Designing a nanobody against a DUF2283 domain-containing protein

The target is a DUF2283 domain-containing protein, or possibly one domain of it: MNSVRITYDSEGDTLYISFGQPRGGTGYQISDQILLRLEPAGCVPVGLTIFNFLHHINSGQGIELDDVDDDLATALASKPVSQFLRVRKHNGKLAAYLREPSLREAVST

The starting nanobody, numbered sequentially along its chain: QVQLVESGGGLVQPGRSLRLSCAASGYDDDFFYMAWYRQAPGKQRELVASIVDWAIKNYADSVKGRFTISRDNGKNTVYLQMNSLKPEDTAVYYCNVDVDEYWGQGTQVTVSS

Computed backbone of the complex, before any changes:
């Protein structure tokens, strides 16, 4: 059973998403705006942090990703992460798009 | 509008092969994620094979060693080569792009004596 917990820090405009039970993980800053946390030995996501959240979701612009290796790519294509990020490839570069309806509702309540 | 069109399904005997194709139109971008799913009558749709960032391939245990996912160079077309087909592979096969976002209408594969 996969639970998702979402916490929004309005002072910092930062969205925190946790996948499943709280557990340790390694954080990978795949852009200035996105931190993806994985279990230490694999590609299983445990958390996602989105900085400047309202700014980026209101713009609707793609967030260019950096330093995405095979484990990070696998995690980005996983069911938990893909519910919140849609990834496309433009001219050889990866970009993430925030999936608006679910995320915008999370901060409005 | 994005459209996905599957082809290559049919009726074949056990032990034979089929090659499925999924052609995407209405997009200018490269897809990050492409996959094949299947659904047998009365069962839930299940992942068969996926390809991420044009190289990372994953397969359901039931098809490993028999099925191969690939894509055309420079085209938004994904293939599923299905070898050593078994009656248990009978299902409608669906193409998926952008994890659960775009789906084809499906192509029937029937493996029967």
């Amino acid at each position: 059973m996969n639970s998702v917990r979402i916490t929004y820090d309005s002072e910092g405009d930062t969205l925190y998403i946790s996948f499943g039970q709280p557990r340790g993980g390694t954080g990978y800053q795949i852009s200035d705006q996105i931190l993806l946390r994985l279990e230490p030995a694999g590609c299983v996501p445990v958390g996602l942090t989105i900085f400047n959240f309202l700014h980026h979701i209101n713009s609707g612009q793609g967030i260019e990703l950096d330093d995405v290796d095979d484990d990070l790519a696998t995690a980005l294509a996983s069911k938990p992460v893909s519910q919140f990020l849609r990834v496309r490839k433009h001219n050889g570069k990866l970009a993430a798009y925030l999936r608006e309806p679910s995320l915008r509702e999370a901060v409005s309540t | 509008q994005v459209q996905l069109v599957e082809s290559g399904g049919g009726l074949v005997q056990p032990g034979r092969s089929l090659r499925l194709s999924c052609a995407a139109s209405g997009y200018d971008d490269d897809f990050f994620y492409m996959a094949w799913y299947r659904q047998a009558p009365g069962k839930q749709r299940e992942l068969v094979a996926s390809i991420v960032d044009w190289a990372i391939k994953n397969y359901a245990d039931s098809v490993k060693g028999r099925f191969t996912i690939s894509r055309d160079n420079g085209k938004n077309t994904v293939y599923l080569q299905m070898n050593s087909l078994k009656p248990e592979d009978t299902a409608v096969y669906y193409c998926n792009v952008d994890v659960d976002e775009y789906w084809g209408q499906g192509t029937q594969v029937t493996v029967s004596s």

Every structure and every effect on binding here is a computer prediction, not a measurement.

Round 1 changes F to L at position 32, in CDR1, and V to I at position 52, in CDR2. F32 rests against the target's A73, L76, A77, V87 and L94, a greasy patch between helix and strands, while V52 touches A73 and A77. In silico the variant ties with the starting design, which remains the incumbent. I52 keeps the valine's contacts, while L32 reaches only L76 and V87 but adds a backbone hydrogen bond to V87. Staying hydrophobic probably makes the pair tolerable.

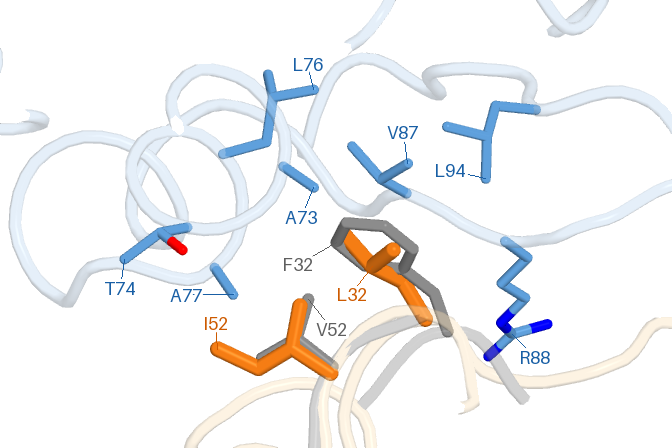
F to L at position 32 and V to I at position 52 near target A73, L76, A77 and V87, with old side chains gray, new ones orange and target residues blue. The close-ups each come from a single predicted structure, whose polar contacts are dashed; only those that persist from model to model count as bonds in the text.

Round 2 tries Y to E at position 27 in CDR1, where the tyrosine lies against the target's strand residue R88 and hydrogen-bonds to it. The variant outperforms the incumbent in silico and replaces it. E27 forms a salt bridge with R88, and the binder's F31 now touches that arginine too. A flexible polar side chain may suit R88 better than a bulky ring.

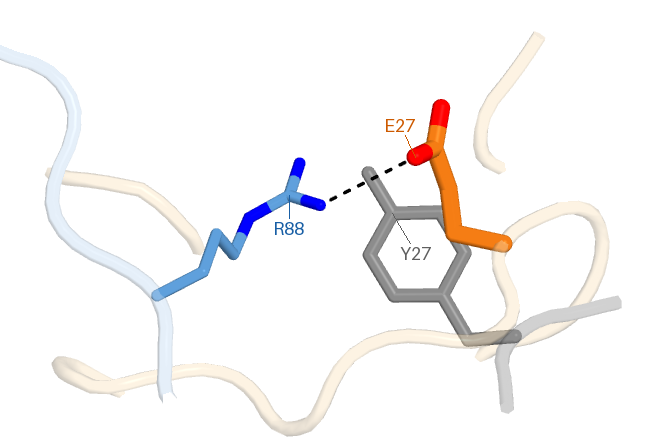
Y to E at position 27, with target R88.

Round 3 pairs F to W at position 31 with D to S at position 98, in CDR3. F31 leans on the target's R88, and D98 forms salt bridges with R86 and R88. This combination underperforms in silico and is dropped. W31 still meets R88, but S98 only grazes the arginines, and the binder's E101 loses its salt bridge to target R99. The missing charge is a likely cause, though the tryptophan may contribute.

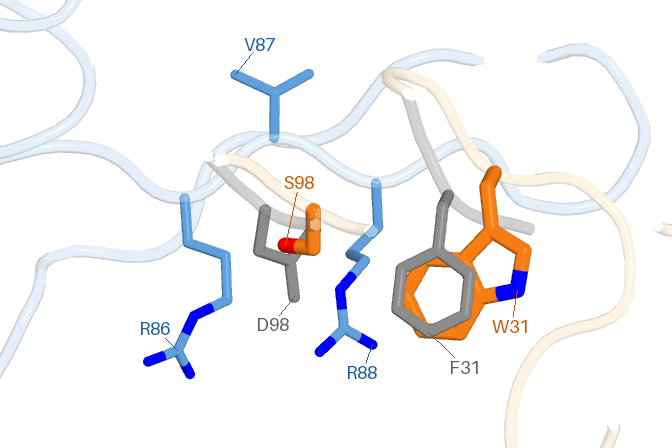
F to W at position 31 and D to S at position 98, with target R86 and R88.

In round 4 the substitution is E to D at position 101, a CDR3 residue that pairs with the target's R86 and R99. The computed result is level with the incumbent, so E101 stays. The shorter D101 keeps both salt bridges, suggesting that charge matters more here than reach.

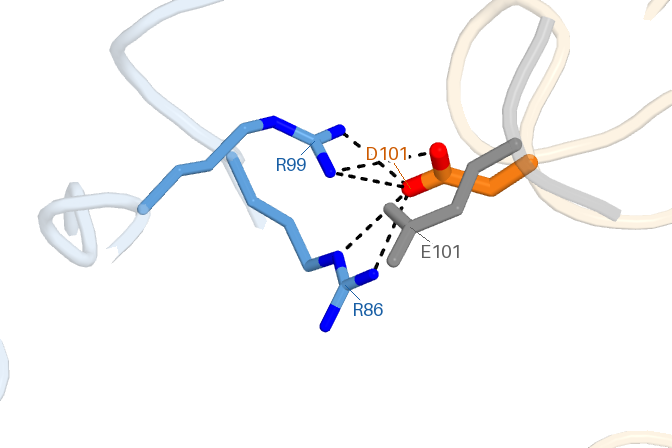
E to D at position 101, with target R86 and R99.

Round 5 makes F to S at position 32, replacing the ring that covers the target's patch around L76, V87 and L94. In silico it underperforms by a wide margin and is discarded. The variant cannot be placed reliably on the target. Small, polar serine presumably leaves the patch uncovered, removing an anchor.

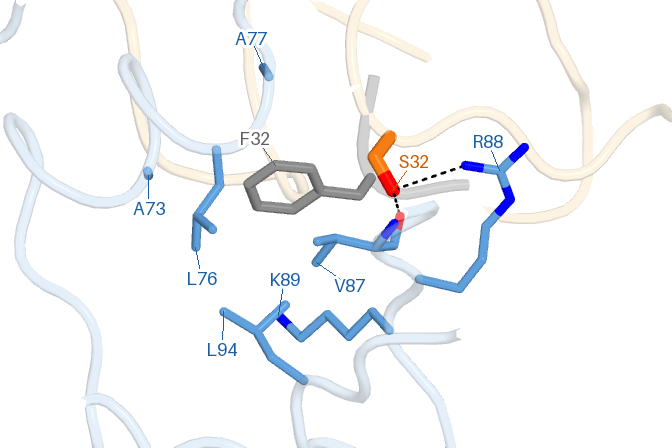
F to S at position 32, with target A73, L76, A77, V87 and L94.

Round 6 combines D to L at position 30 with A to S at position 55. D30, in CDR1, makes a backbone-to-backbone hydrogen bond with the target's K89, and A55, in CDR2, has no consistent contact. The pair outperforms in silico, and both substitutions enter the incumbent. L30 keeps the backbone bond, and S55 brushes the target's D70. Elsewhere the binder's E27 settles against R88, while D29 loses touch with R88 and F32 with A77. These small shifts do not explain the gain or show which substitution supplies it.

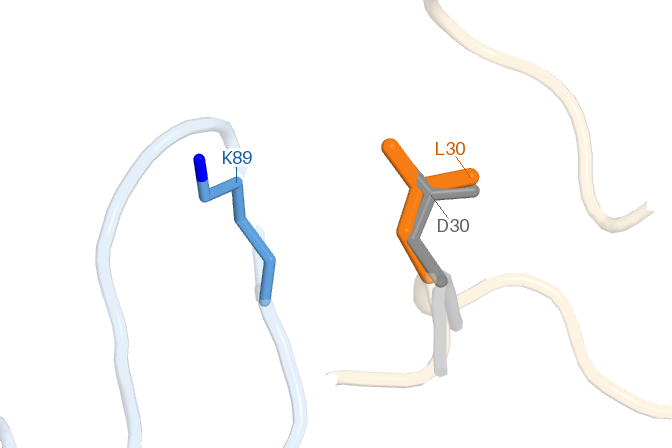
D to L at position 30, with target K89.

Round 7 tests S to T at position 55, where the serine just reaches D70 on the target's helix. Performance in silico is essentially unchanged, and S55 is retained. Threonine makes the same faint contact, so its extra methyl group probably has little to act on.

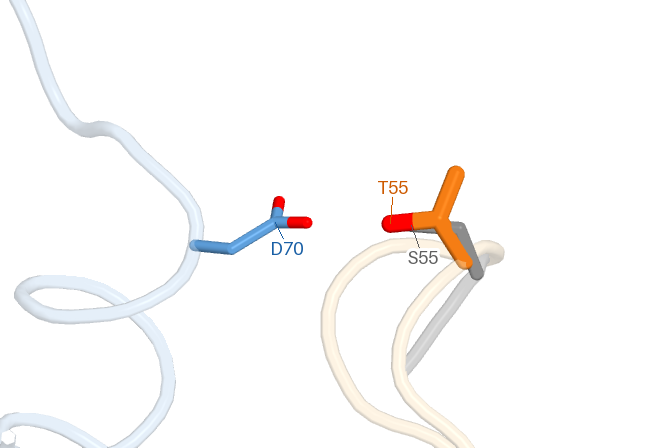
S to T at position 55, with target D70.

Round 8 turns to CDR1 with Y to L at position 33. The tyrosine makes only glancing contact with the target's A77. The variant underperforms in silico, leaving the incumbent in place. L33 actually sits more firmly against A77, but the binder's V99 shifts from A77 toward K79, and D29 loses a hydrogen bond to target Y97. The tyrosine may help position the surrounding loops.

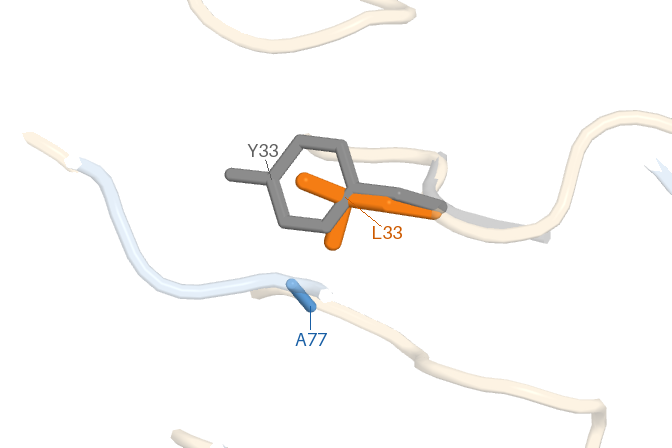
Y to L at position 33, with target A77.

Round 9 brings W to T at position 54 and D to Y at position 100. W54, in CDR2, lies against the target's K89, and D100, in CDR3, forms a salt bridge with K79. The two designs come out about even in silico, so neither substitution is kept. T54 hardly reaches K89, Y100 rests against K79, and the binder's L30 picks up side-chain contact with K89. A lysine offers a hydrocarbon stem as well as a charge, which may let a ring stand in for the acid.

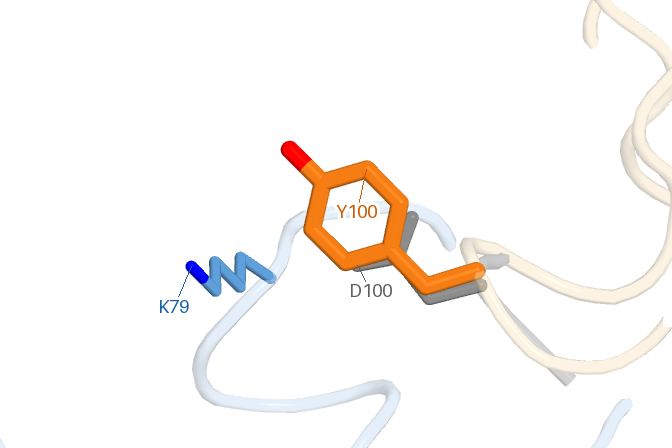
D to Y at position 100, with target K79.

Round 10 is D to E at position 53, a CDR2 residue salt-bridged to the target's K89. It matches the incumbent in silico and is not adopted. E53 gives up the bridge and merely skims target L94, which suggests that this ion pair contributes little.

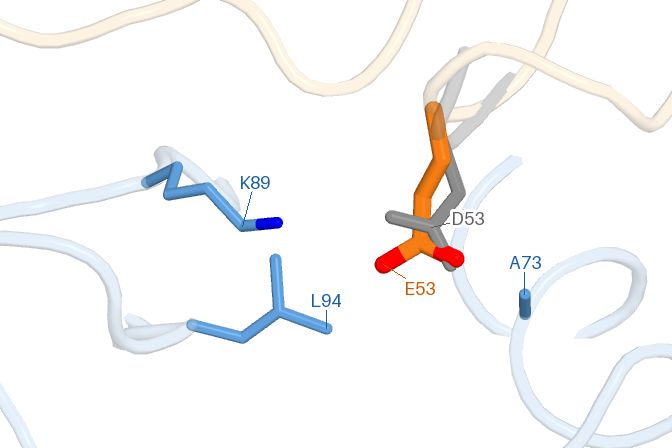
D to E at position 53, with target A73, K89 and L94.

Round 11 makes D to I at position 29 and F to G at position 32, both in CDR1. D29 touches the target's K89 and H90 and hydrogen-bonds to H90 and Y97, while F32 covers the hydrophobic patch. The variant underperforms heavily in silico and is set aside, with no dependable binding arrangement predicted. Given the serine result, losing the ring could be enough, so the cost of removing D29's hydrogen bonds is unknown.

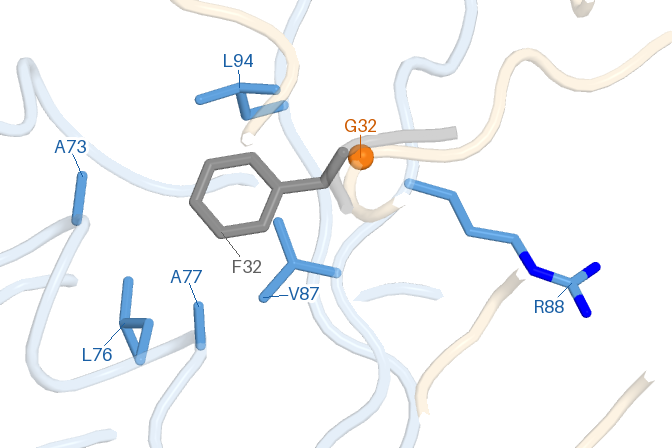
F to G at position 32, with target A73, L76, V87 and L94.

Round 12 tries E to W at position 27 and F to Y at position 32. E27 is salt-bridged to the target's R88, and F32 touches A73, L76, V87 and L94. In silico the result underperforms, and the incumbent stands. W27 lies against R88 without a polar bond, and Y32 loses L76. A lost polar partner for the arginine, or a hydroxyl near a greasy surface, could each be responsible.

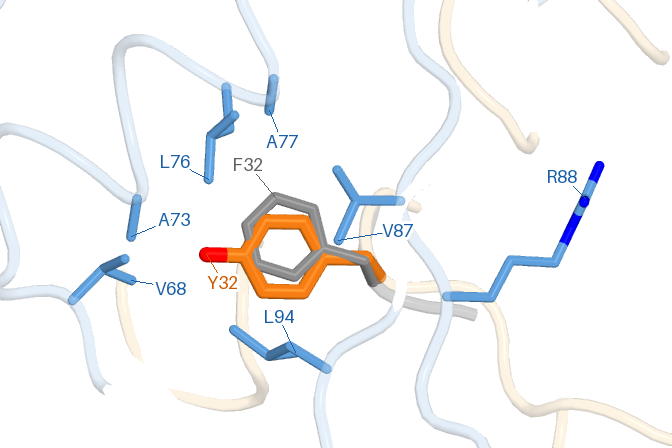
F to Y at position 32, with target A73, L76, V87 and L94.

Round 13 has L to D at position 30 and I to R at position 56. L30 holds the backbone bond to the target's K89, and I56, in CDR2, touches D70. The pair underperforms in silico and goes no further. D30 preserves the backbone bond and R56 adds a salt bridge to D70, while the binder's E27 sits less closely against R88. An exposed salt bridge often gains little over contact with water. The result fits a preference for leucine at position 30, but the arginine prevents a clean test.

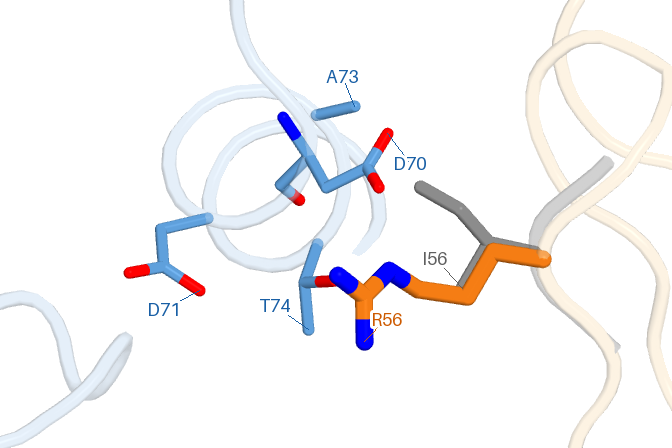
I to R at position 56, with target D70, D71, A73 and T74.

Round 14 joins F to W at position 31 with D to Y at position 98. F31 touches the target's R88, and D98 pairs with R86 and R88. The variant underperforms sharply in silico and is rejected. W31 has no lasting contact, and Y98 lies against both arginines with a hydrogen bond to R88 but no salt bridges. Round 3 also points to a need for this acid, although both variants carry W31, so the effects cannot be separated.

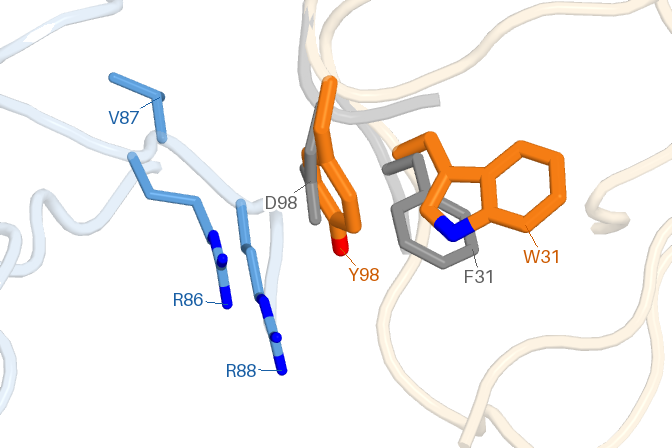
F to W at position 31 and D to Y at position 98, with target R86 and R88.

Round 15 makes E to D at position 27 and F to L at position 32, replacing a partner of the target's R88 and the ring on the hydrophobic patch. The combination underperforms in silico and is not kept. D27 retains the salt bridge but lies less snugly against R88, and L32 touches only V87. Leucine was tolerated alongside I52 in round 1, so the shorter acid, the thinner coverage of the patch or both may be at fault.

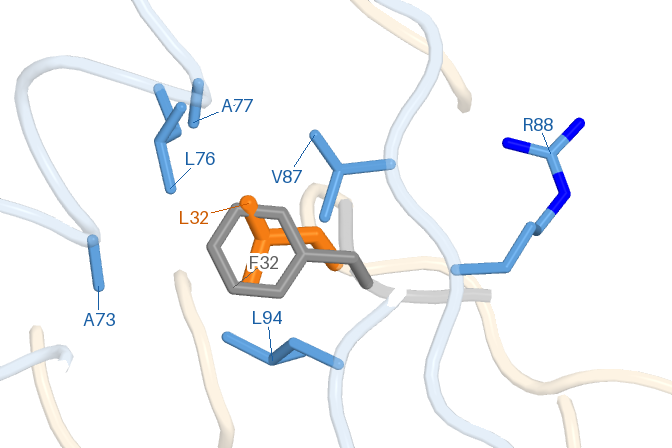
F to L at position 32, with target A73, L76, V87 and L94.

Round 16 swaps acids for amides, with E to Q at position 27 and D to N at position 53. The old residues form salt bridges with the target's R88 and K89, respectively. This variant outperforms in silico and becomes the incumbent. Q27 rests against R88 and hydrogen-bonds to it, N53 touches A73, and the binder's D29 and L30 make closer contact with R88 and K89, respectively. Neither bridge appears necessary. Neutral amides may be cheaper to shield from water, though the credit cannot be divided between them.

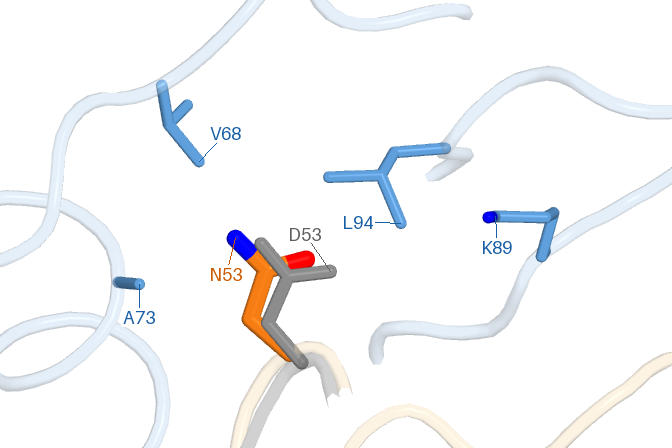
D to N at position 53, with target A73, K89 and L94.

Round 17 tries F to N at position 31 and V to E at position 52. F31 leans on the target's R88, and V52 on the helix residues A73 and A77. In silico the variant underperforms drastically, so the incumbent holds. No trustworthy complex is predicted. A charge pressed against alanines would probably be costly, and losing the ring beside R88 may add to the damage.

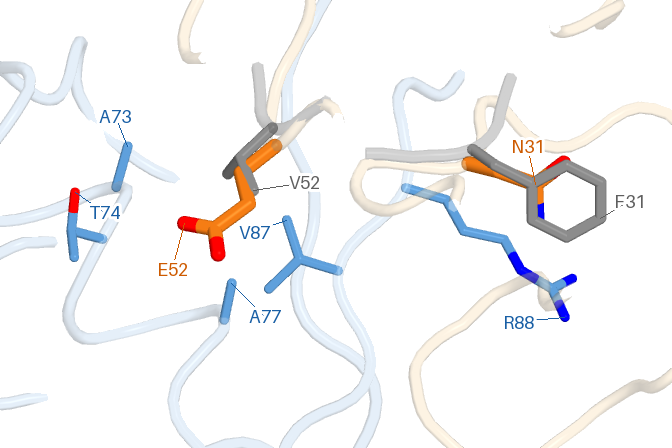
F to N at position 31 and V to E at position 52, laid onto the earlier design's pose, with target A73, A77 and R88.

The best design comes from round 16. It has a confidently predicted interface and far outperforms the start in silico, carrying Y to Q at position 27, D to L at position 30, D to N at position 53 and A to S at position 55.

Its sequence is: QVQLVESGGGLVQPGRSLRLSCAASGQDDLFFYMAWYRQAPGKQRELVASIVNWSIKNYADSVKGRFTISRDNGKNTVYLQMNSLKPEDTAVYYCNVDVDEYWGQGTQVTVSS

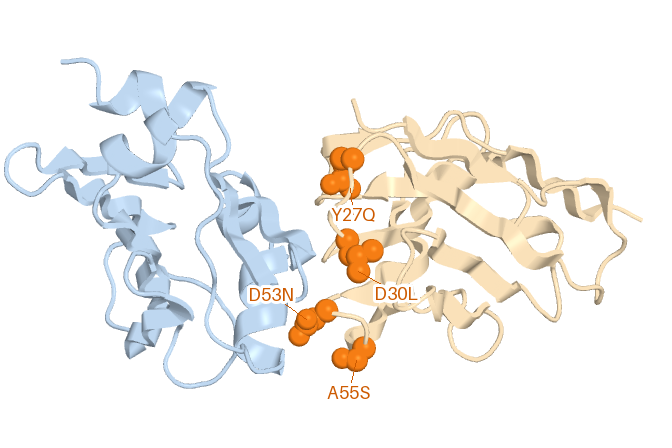
The final complex, with the target pale blue, the binder pale orange and the side chains that differ from the start as orange spheres.

The predictions favor a binder that covers this target's hydrophobic patch and supplies polar partners to the arginines nearby. The clearest need is a large nonpolar side chain at binder position 32, preferably phenylalanine, against target A73, L76, V87 and L94. Valine at position 52 and V99 extend that coverage along the helix, and Y33 is worth keeping despite its light contact.

On the strands, the favored arrangement has acids at binder positions 98 and 101 facing target R86, R88 and R99, with glutamine or glutamate at position 27 and phenylalanine at 31 beside R88. D29 hydrogen-bonds to target H90 and Y97, and L30 holds K89 through its backbone. The evidence for several of these comes only from paired substitutions. Binder positions 53, 54, 55 and 100 look more forgiving.

The predictions argue against a small or polar residue at position 32 and, less directly, against a charge at 52 or a neutral residue at 98. They also discourage adding salt bridges for their own sake, since the best design gives some up while keeping its hydrophobic anchor and CDR3 acids.